# Minibinder mutations against PTS sugar transporter subunit IIB

The target is PTS sugar transporter subunit IIB from Bacillaceae.

Target sequence: MKILLCCAAGMSTSIIVKKMQASAESQGKQYMIKAVDQGKAEDDIKDCDVVLLGPQIRFSLPRFQELGKQYNVPVEVINQMHYGMCNGEAILQHAESMVSKA

Starting binder sequence: SNIAYDFYYRLQKVENNSGMSAEEIIREMEKLAKEYLKIGEEEAKEYSDDPKIVKEIEEEVKFPVGFNYEFAREEIKQRELAKNQ

A model of the two together, with the target as the first chain:
Amino acid sequence: MKILLCCAAGMSTSIIVKKMQASAESQGKQYMIKAVDQGKAEDDIKDCDVVLLGPQIRFSLPRFQELGKQYNVPVEVINQMHYGMCNGEAILQHAESMVSKA
Amino acid sequence: SNIAYDFYYRLQKVENNSGMSAEEIIREMEKLAKEYLKIGEEEAKEYSDDPKIVKEIEEEVKFPVGFNYEFAREEIKQRELAKNQ
Repeated sequence: MKILLCCAAGMSTSIIVKKMQASAESQGKQYMIKAVDQGKAEDDIKDCDVVLLGPQIRFSLPRFQELGKQYNVPVEVINQMHYGMCNGEAILQHAESMVSKA
Repeated sequence: SNIAYDFYYRLQKVENNSGMSAEEIIREMEKLAKEYLKIGEEEAKEYSDDPKIVKEIEEEVKFPVGFNYEFAREEIKQRELAKNQ
């Protein structure tokens, strides 16, 4: 599964990706997890299975969902508490639920 | 980490203090964030002498503290803008 995180420009999200990756690895899953700022996401959205938006850019959800429809890619906003607590397990579970809904 | 969770819960109590002005709330949140960044730095140095490990532990505090402070500050500013409209 390929997961794209789109976050506010200038925000360092390497710890979120690291914690999500650690959770996947502990479950024996090999996921590709990439974070980009929202201004650079368009090139990556077509090659991923799900898109998660950081809560600071939640107002961009309709625009990203329209892009996602073109490639049959679901887009949702990360829960603010999960993001702010660096809860990689919960964010990963959220991404997994989006694929099973599709 | 426990530091990030403790910061978050204290931050919520300050953010929701109806007895304080928006400026007082923001000032107290910033003060709290600075305190927890310092605690995180001290804990990381006590945990290890390896600079790579120290940096990793510091990031586990720096990100949640920075994000939650900035997100809460923005919410306070939005509440004030709504009052003035």

All structures and outcomes here are predictions from a model, and none has been checked by experiment.

## E59F + P64I + N68S

On binder helix 3, E59 grazes target I15, P64 rests on target C86, and N68 hydrogen-bonds to the backbone of target G84. The candidate scores below the starting design, which remains the baseline. It has no reliable placement on the target. Serine may be too short to keep the hydrogen bond.

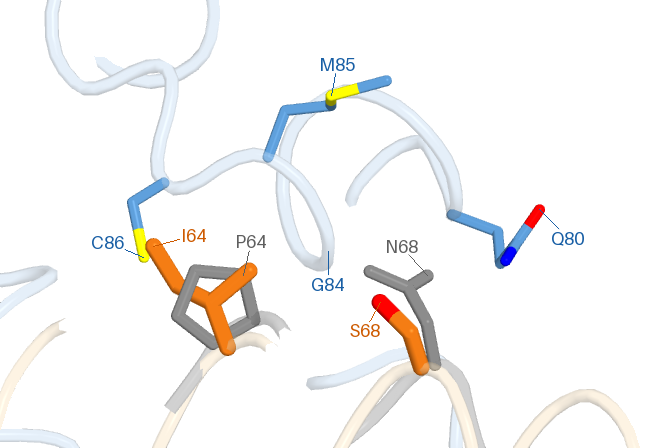
P64I + N68S overlaid on the baseline pose, with old side chains gray, new ones orange, and target Q80, G84, M85 and C86 blue. Here and below, any dashes link polar atoms that lie close in one sampled model; the description keeps to bonds found in a majority of the models.

## E59D + E60L + F63R

Binder E59 and E60 lie by target I15, with E60 also meeting K19. Binder F63 sits among target M11, I15, I16, Y83 and C86. This candidate is inferior by the score, and its pose is uncertain. Arginine's charge probably suits that nonpolar patch poorly.

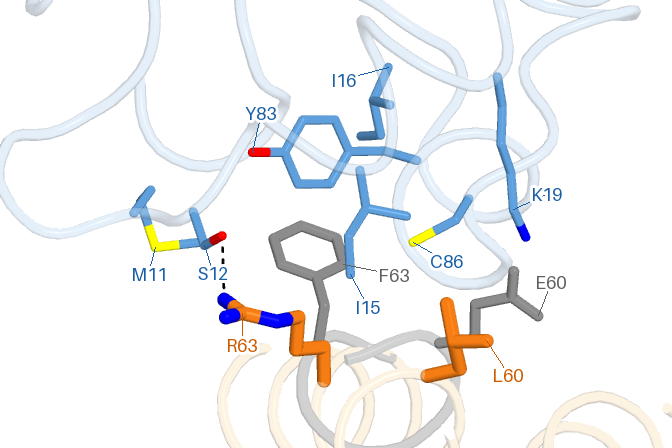
F63R + E60L near target M11, I15, I16, K19 and Y83.

## E56D + P64D + F71M

Binder E56 brushes target K18, P64 meets target C86, and F71 lies against target P55, Q56, R58 and Q80. The result falls below the baseline, with no dependable pose. Burying aspartate or losing the flat ring could each be costly.

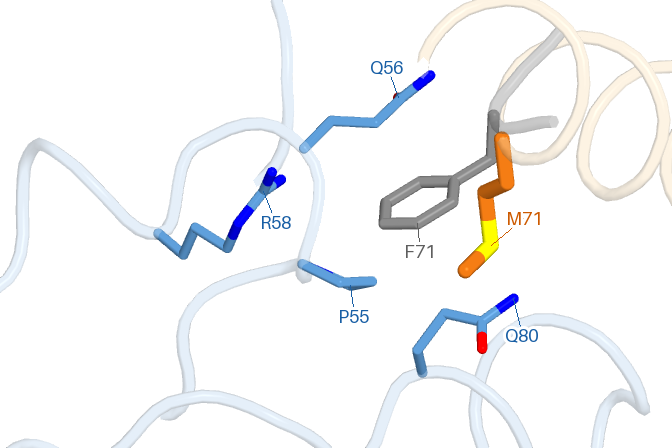
F71M overlaid on the baseline pose, beside target P55, Q56, R58 and Q80.

## E43Y + P64K + F71Y

E43, on binder helix 2, has no lasting target contact. Binder P64 touches target C86, and F71 covers target P55, Q56, R58 and Q80. The candidate is superior by the score and becomes the baseline, carrying all three mutations forward.

Binder K64 now reaches target M85 as well as C86, perhaps by laying its long carbon chain along them. Y71 keeps target P55, R58 and Q80 but loses Q56, while binder Y43 makes no consistent contact. The added packing may help, although no single mutation can be credited.

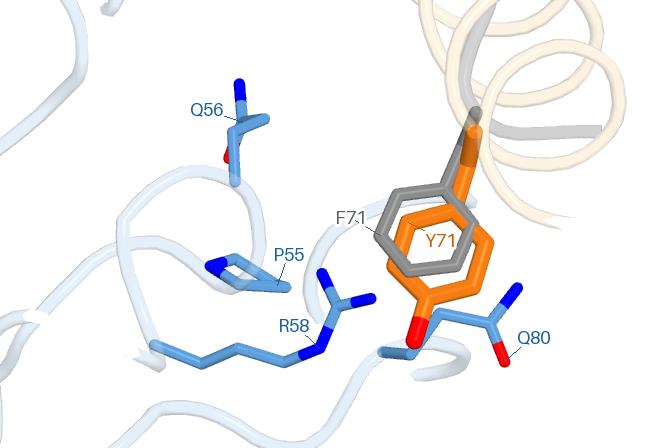
F71Y beside target P55, Q56, R58 and Q80.

## K64Q + N68Y + Y71L

Binder K64 lies along target M85 and C86, N68 bonds to target G84, and Y71 meets target P55, R58 and Q80. The candidate scores far below the baseline and cannot be placed reliably. A bulky tyrosine is unlikely to reproduce asparagine's backbone bond, and the other mutations may disturb packing.

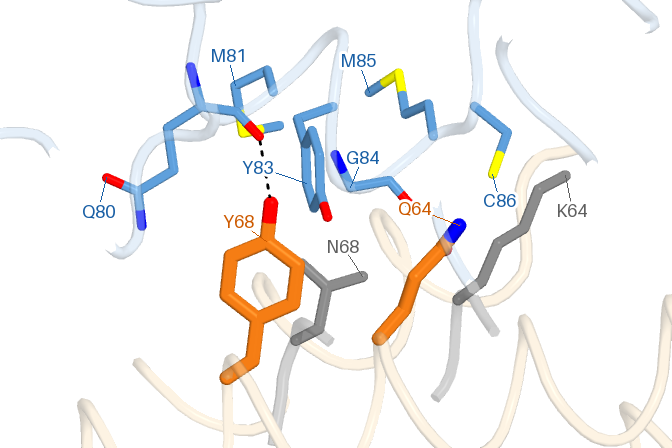
K64Q + N68Y near target Q80, G84, M85 and C86.

## Y8F + E60D + F63R

Y8, on binder helix 1, contacts target M81 and M85. Binder E60 touches target I15 and forms a salt bridge with K19, while binder F63 occupies the nonpolar patch. The candidate is far inferior by the score, with unresolved contacts. Arginine is again a suspect, and the shorter aspartate may struggle to reach target K19.

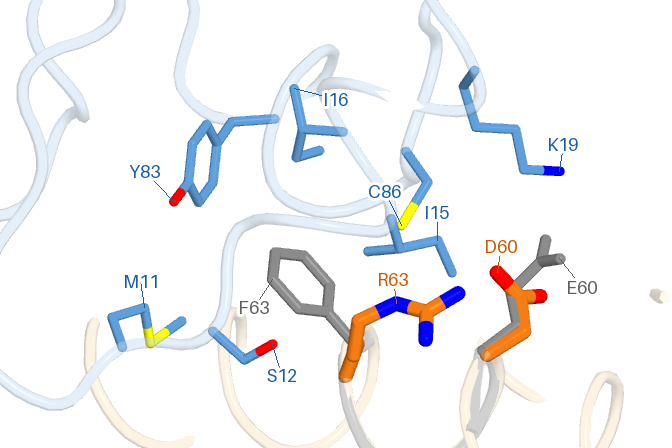
F63R + E60D overlaid on the baseline pose, near target M11, I15, I16 and K19.

## F63Y + F67R + N68S

Binder F67 nestles among target M11, P55, Q56, Q80, Y83 and G84, a helical turn from binder F63 in its patch and next to the hydrogen-bonding N68. This combination scores far below the baseline and gives no trustworthy pose. Polar groups replacing either phenylalanine may have to shed water without finding partners.

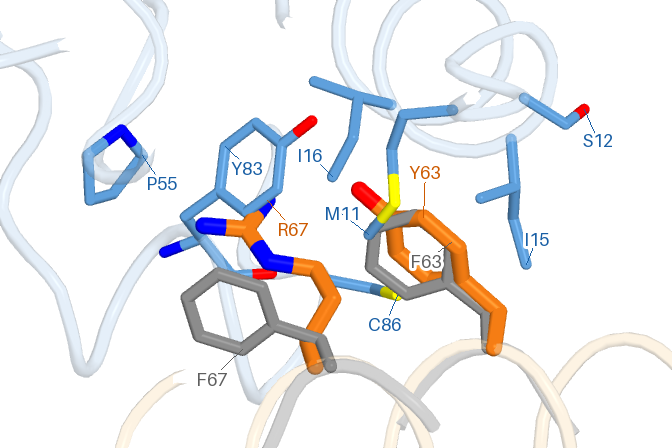
F67R + F63Y overlaid on the baseline pose, near target M11, I15, P55 and Y83.

## A4E + F67Y + Y71F

Binder A4 touches target M85, F67 fills the site around target M11 and Y83, and Y71 meets target P55, R58 and Q80. By the score, the candidate is far inferior. Its placement is uncertain, but a charge beside methionine or either hydroxyl change could be responsible.

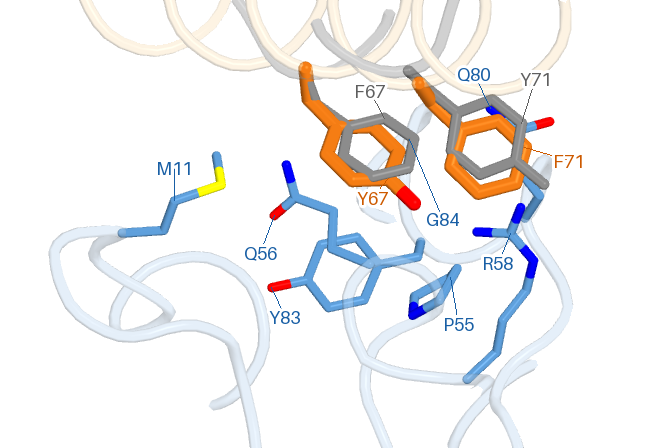
F67Y + Y71F near target M11, P55, R58, Q80 and Y83.

## Y5K + E56L + F63L

Binder Y5 rests on target M85, E56 skims target K18, and F63 contacts the patch around target I15 and I16. The candidate lands far below the baseline, without a reliable pose. Leucine is nonpolar but may not fill the ring's space, and the other mutations could also contribute.

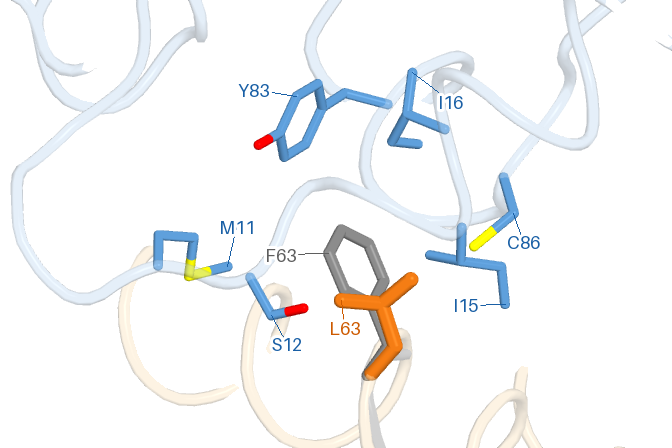
F63L overlaid on the baseline pose, among target M11, I15, I16, Y83 and C86.

## E56D + K64R + Y71D

Binder E56 lightly touches target K18, K64 lies on target M85 and C86, and Y71 covers target P55, R58 and Q80. This set is far inferior by the score, and its contacts are unclear. Although aspartate might attract target R58, it probably cannot replace the ring's packing. Keeping a positive charge at binder position 64 is not enough here.

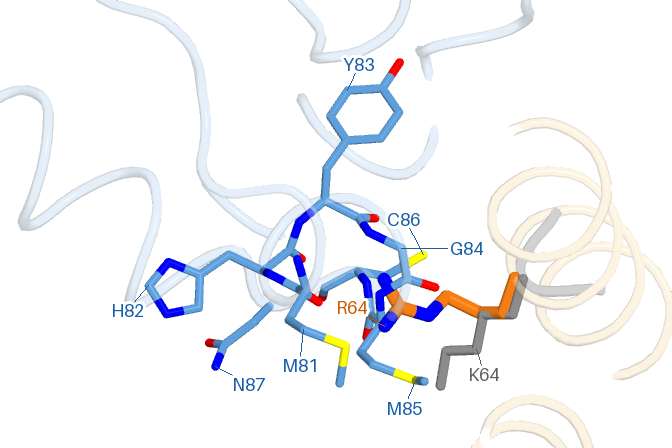
K64R overlaid on the baseline pose, beside target M81 through N87.

## Y9L + K64N + Y71L

Binder Y9 has no persistent target contact, whereas K64 meets target M85 and C86, and Y71 meets target P55, R58 and Q80. The candidate scores far below the baseline. No convincing pose emerges; the smaller side chains at 64 and 71 plausibly leave both surfaces less well covered.

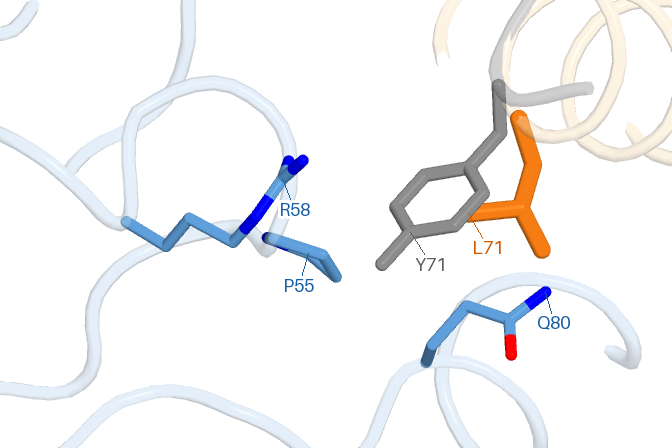
Y71L overlaid on the baseline pose, beside target P55, R58 and Q80.

## E56P + E60A + F63K

Binder E56 grazes target K18, E60 pairs with target K19, and F63 sits in the nonpolar patch. The result is far inferior by the score and lacks a dependable placement. Each mutation has a possible cost: proline can distort helix 3, alanine cannot form the salt bridge, and lysine brings charge into the patch.

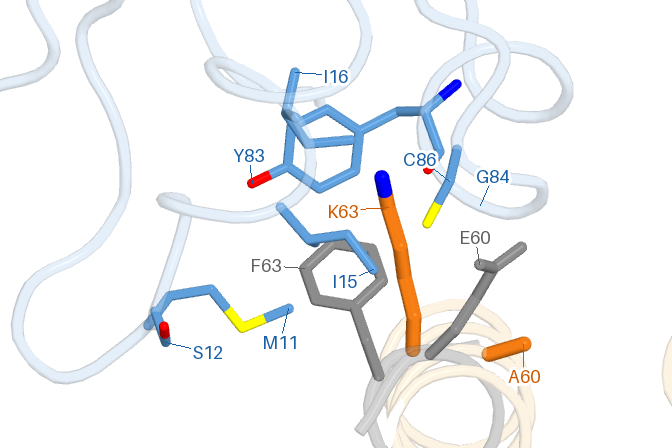
F63K + E60A overlaid on the baseline pose, near target M11, I15, I16 and Y83.

## A4L + K64Y + F67M

Binder A4 and K64 both touch target M85, and F67 fills the site around target M11 and Y83. The candidate scores far below the baseline, with its pose in doubt. Larger residues may crowd target M85, and flexible methionine may substitute poorly for a rigid ring.

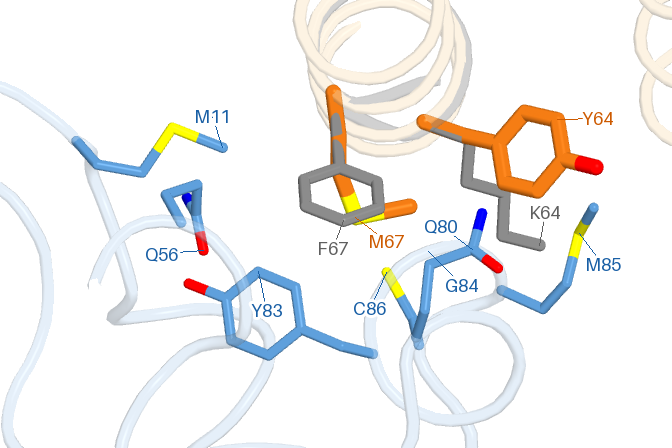
F67M + K64Y overlaid on the baseline pose, near target M11, Y83, M85 and C86.

## K45Y + E74D + K77I

K45 on binder helix 2, like E74 and K77 on helix 3, makes no sustained target contact. This candidate scores above the baseline and replaces it, so all three mutations are kept. The new residues make no lasting contact either, though binder F63 gains one with target S12. The mutated residues' contacts do not explain the gain, which may be indirect.

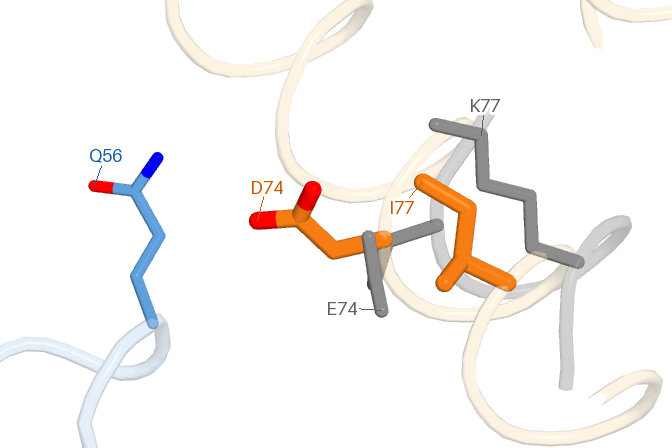
E74D + K77I shown with target Q56.

## Y5W + F67Y + Y71F

Binder Y5 now contacts target M81 and M85. F67 occupies its site around target M11 and Y83, and Y71 meets target P55, R58 and Q80. The candidate is far inferior by the score.

Binder W5 and Y67 keep their predecessors' partners, while F71 loses target P55. That modest change hardly explains so large a drop. F67Y + Y71F has now fared badly with different companions, suggesting that hydroxyl placement matters, though neither mutation is isolated.

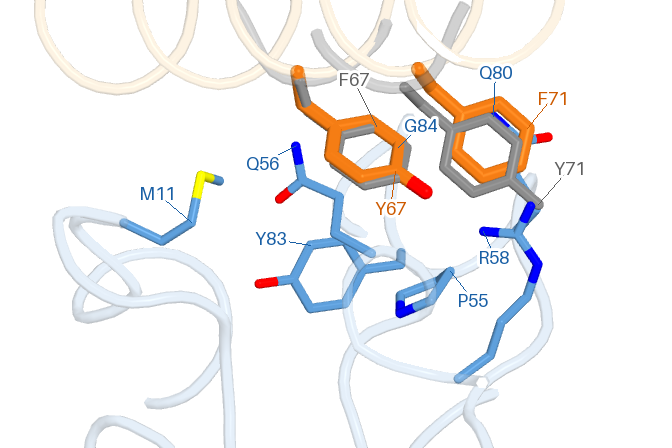
F67Y + Y71F beside target M11, P55, Q56, R58 and Q80.

## Y5D + Y8F + F67G

Binder Y5 and Y8 both cover target M81 and M85, while F67 spans target M11, P55, Q56, Q80, Y83 and G84. The candidate falls far below the baseline and has no credible pose. Glycine would empty the ring's site and may loosen the helix, and aspartate is probably a poor neighbour for methionines.

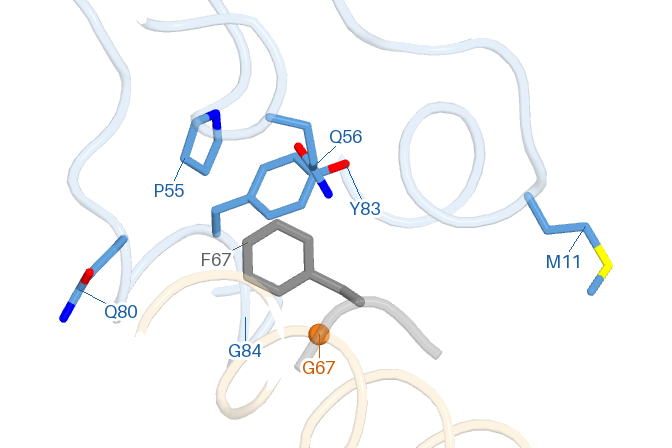
F67G among target M11, P55, Q56, Q80, Y83 and G84.

## Y5L + E23K + M29Q

Binder Y5 lies on target M81 and M85, whereas E23 and M29 on binder helix 2 have no regular target contact. The candidate is superior by the score, and all three mutations enter the baseline.

Binder L5 retains only target M85, and binder K23 and Q29 make no consistent contact. The contacts do not account for the gain. Leucine may favor the helix, or the helix 2 mutations may benefit the fold.

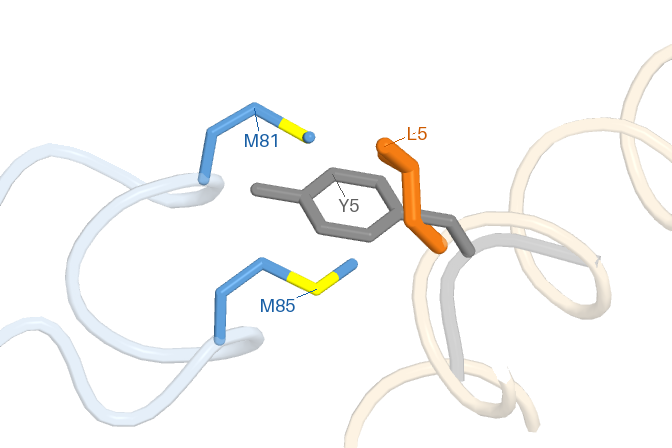
Y5L beside target M81 and M85.

## L5Y + K23E + K64N

Binder L5, which touches target M85, and K23, which has no stable target contact, revert to their starting residues. Binder K64 lies along target M85 and C86. The candidate scores far below the baseline.

Y5 still meets target M85, but binder N64 trades lysine's packing for a hydrogen bond to the target G84 backbone. Binder N68 loses its own bond there, and F67 loses target M11. Since an earlier baseline carries Y5 and E23, K64N is the likeliest cause, perhaps by competing with N68, but it is not tested alone.

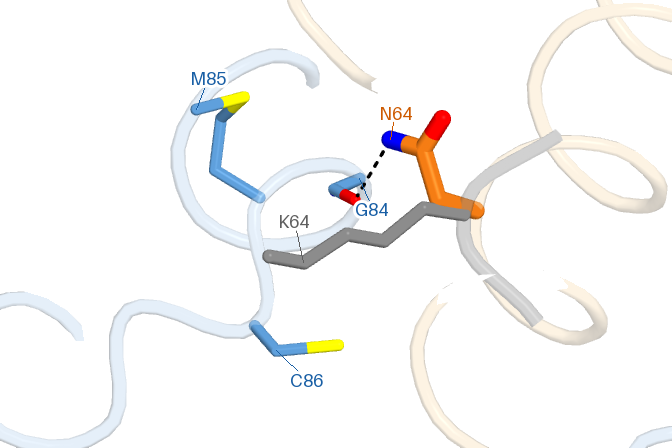
K64N beside target G84, M85 and C86.

## A4I + F67M + E70A

Binder A4 touches target M85, F67 sits by target M11 and Y83, and E70 hydrogen-bonds to target Q56. The candidate is far inferior by the score, and its placement is unreliable. Crowding at position 4, loss of the ring and loss of the hydrogen bond are all possible causes.

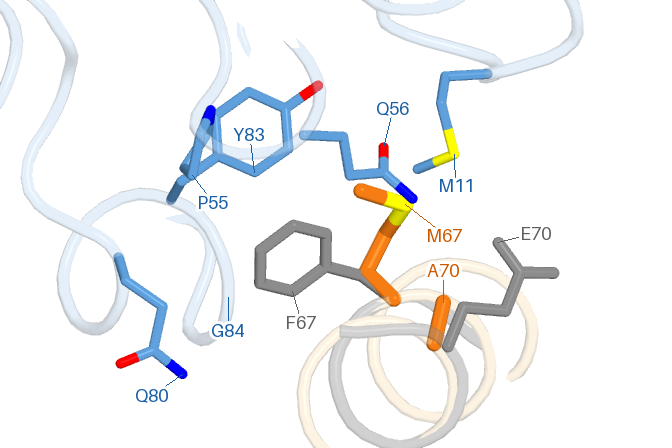
F67M + E70A overlaid on the baseline pose, near target M11, P55, Q56 and Y83.

## Y5L + E23K + M29Q + E43Y + K45Y + P64K + F71Y + E74D + K77I

The best design carries these mutations. It scores far above the starting binder, and its interface is predicted with confidence.

Final binder sequence: SNIALDFYYRLQKVENNSGMSAKEIIREQEKLAKEYLKIGEEYAYEYSDDPKIVKEIEEEVKFKVGFNYEYARDEIIQRELAKNQ

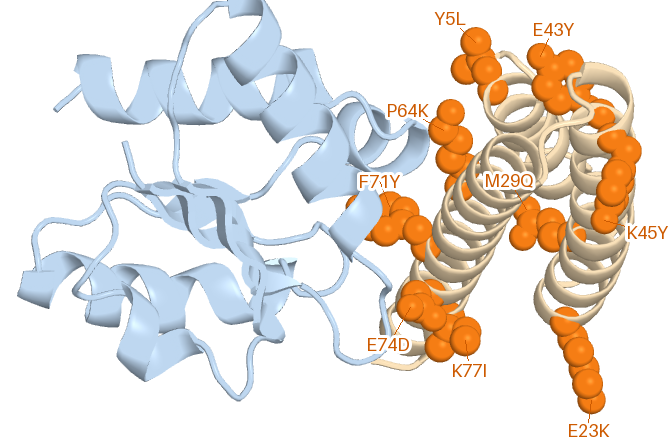
The final complex, with the target pale blue, the binder pale orange, and side chains that differ from the start as orange spheres.

The predictions favor an aromatic face on binder helix 3. Phenylalanine at 63 covers the largely nonpolar patch of target M11, S12, I15, I16, Y83 and C86. Phenylalanine at 67 fills the adjoining site, and tyrosine at 71 lies against target P55, R58 and Q80.

Around these rings, the favored design has lysine at 64 along target M85 and C86, and asparagine at 68 bonding to the target G84 backbone. Binder E56 and E60 form salt bridges with target K18 and K19 respectively, and binder E70 hydrogen-bonds to target Q56. On binder helix 1, small A4, nonpolar L5 and aromatic Y8 gather around target M85, with Y8 also reaching target M81.

The predictions disfavor every candidate that replaces binder F63 or F67, whether with charged residues, smaller ones or even tyrosine. They also argue against removing the ring at 71, enlarging A4, or replacing E60, K64 or N68. Because the mutations come in groups, these preferences are inferred from combinations. Positions outside the interface appear to offer more freedom.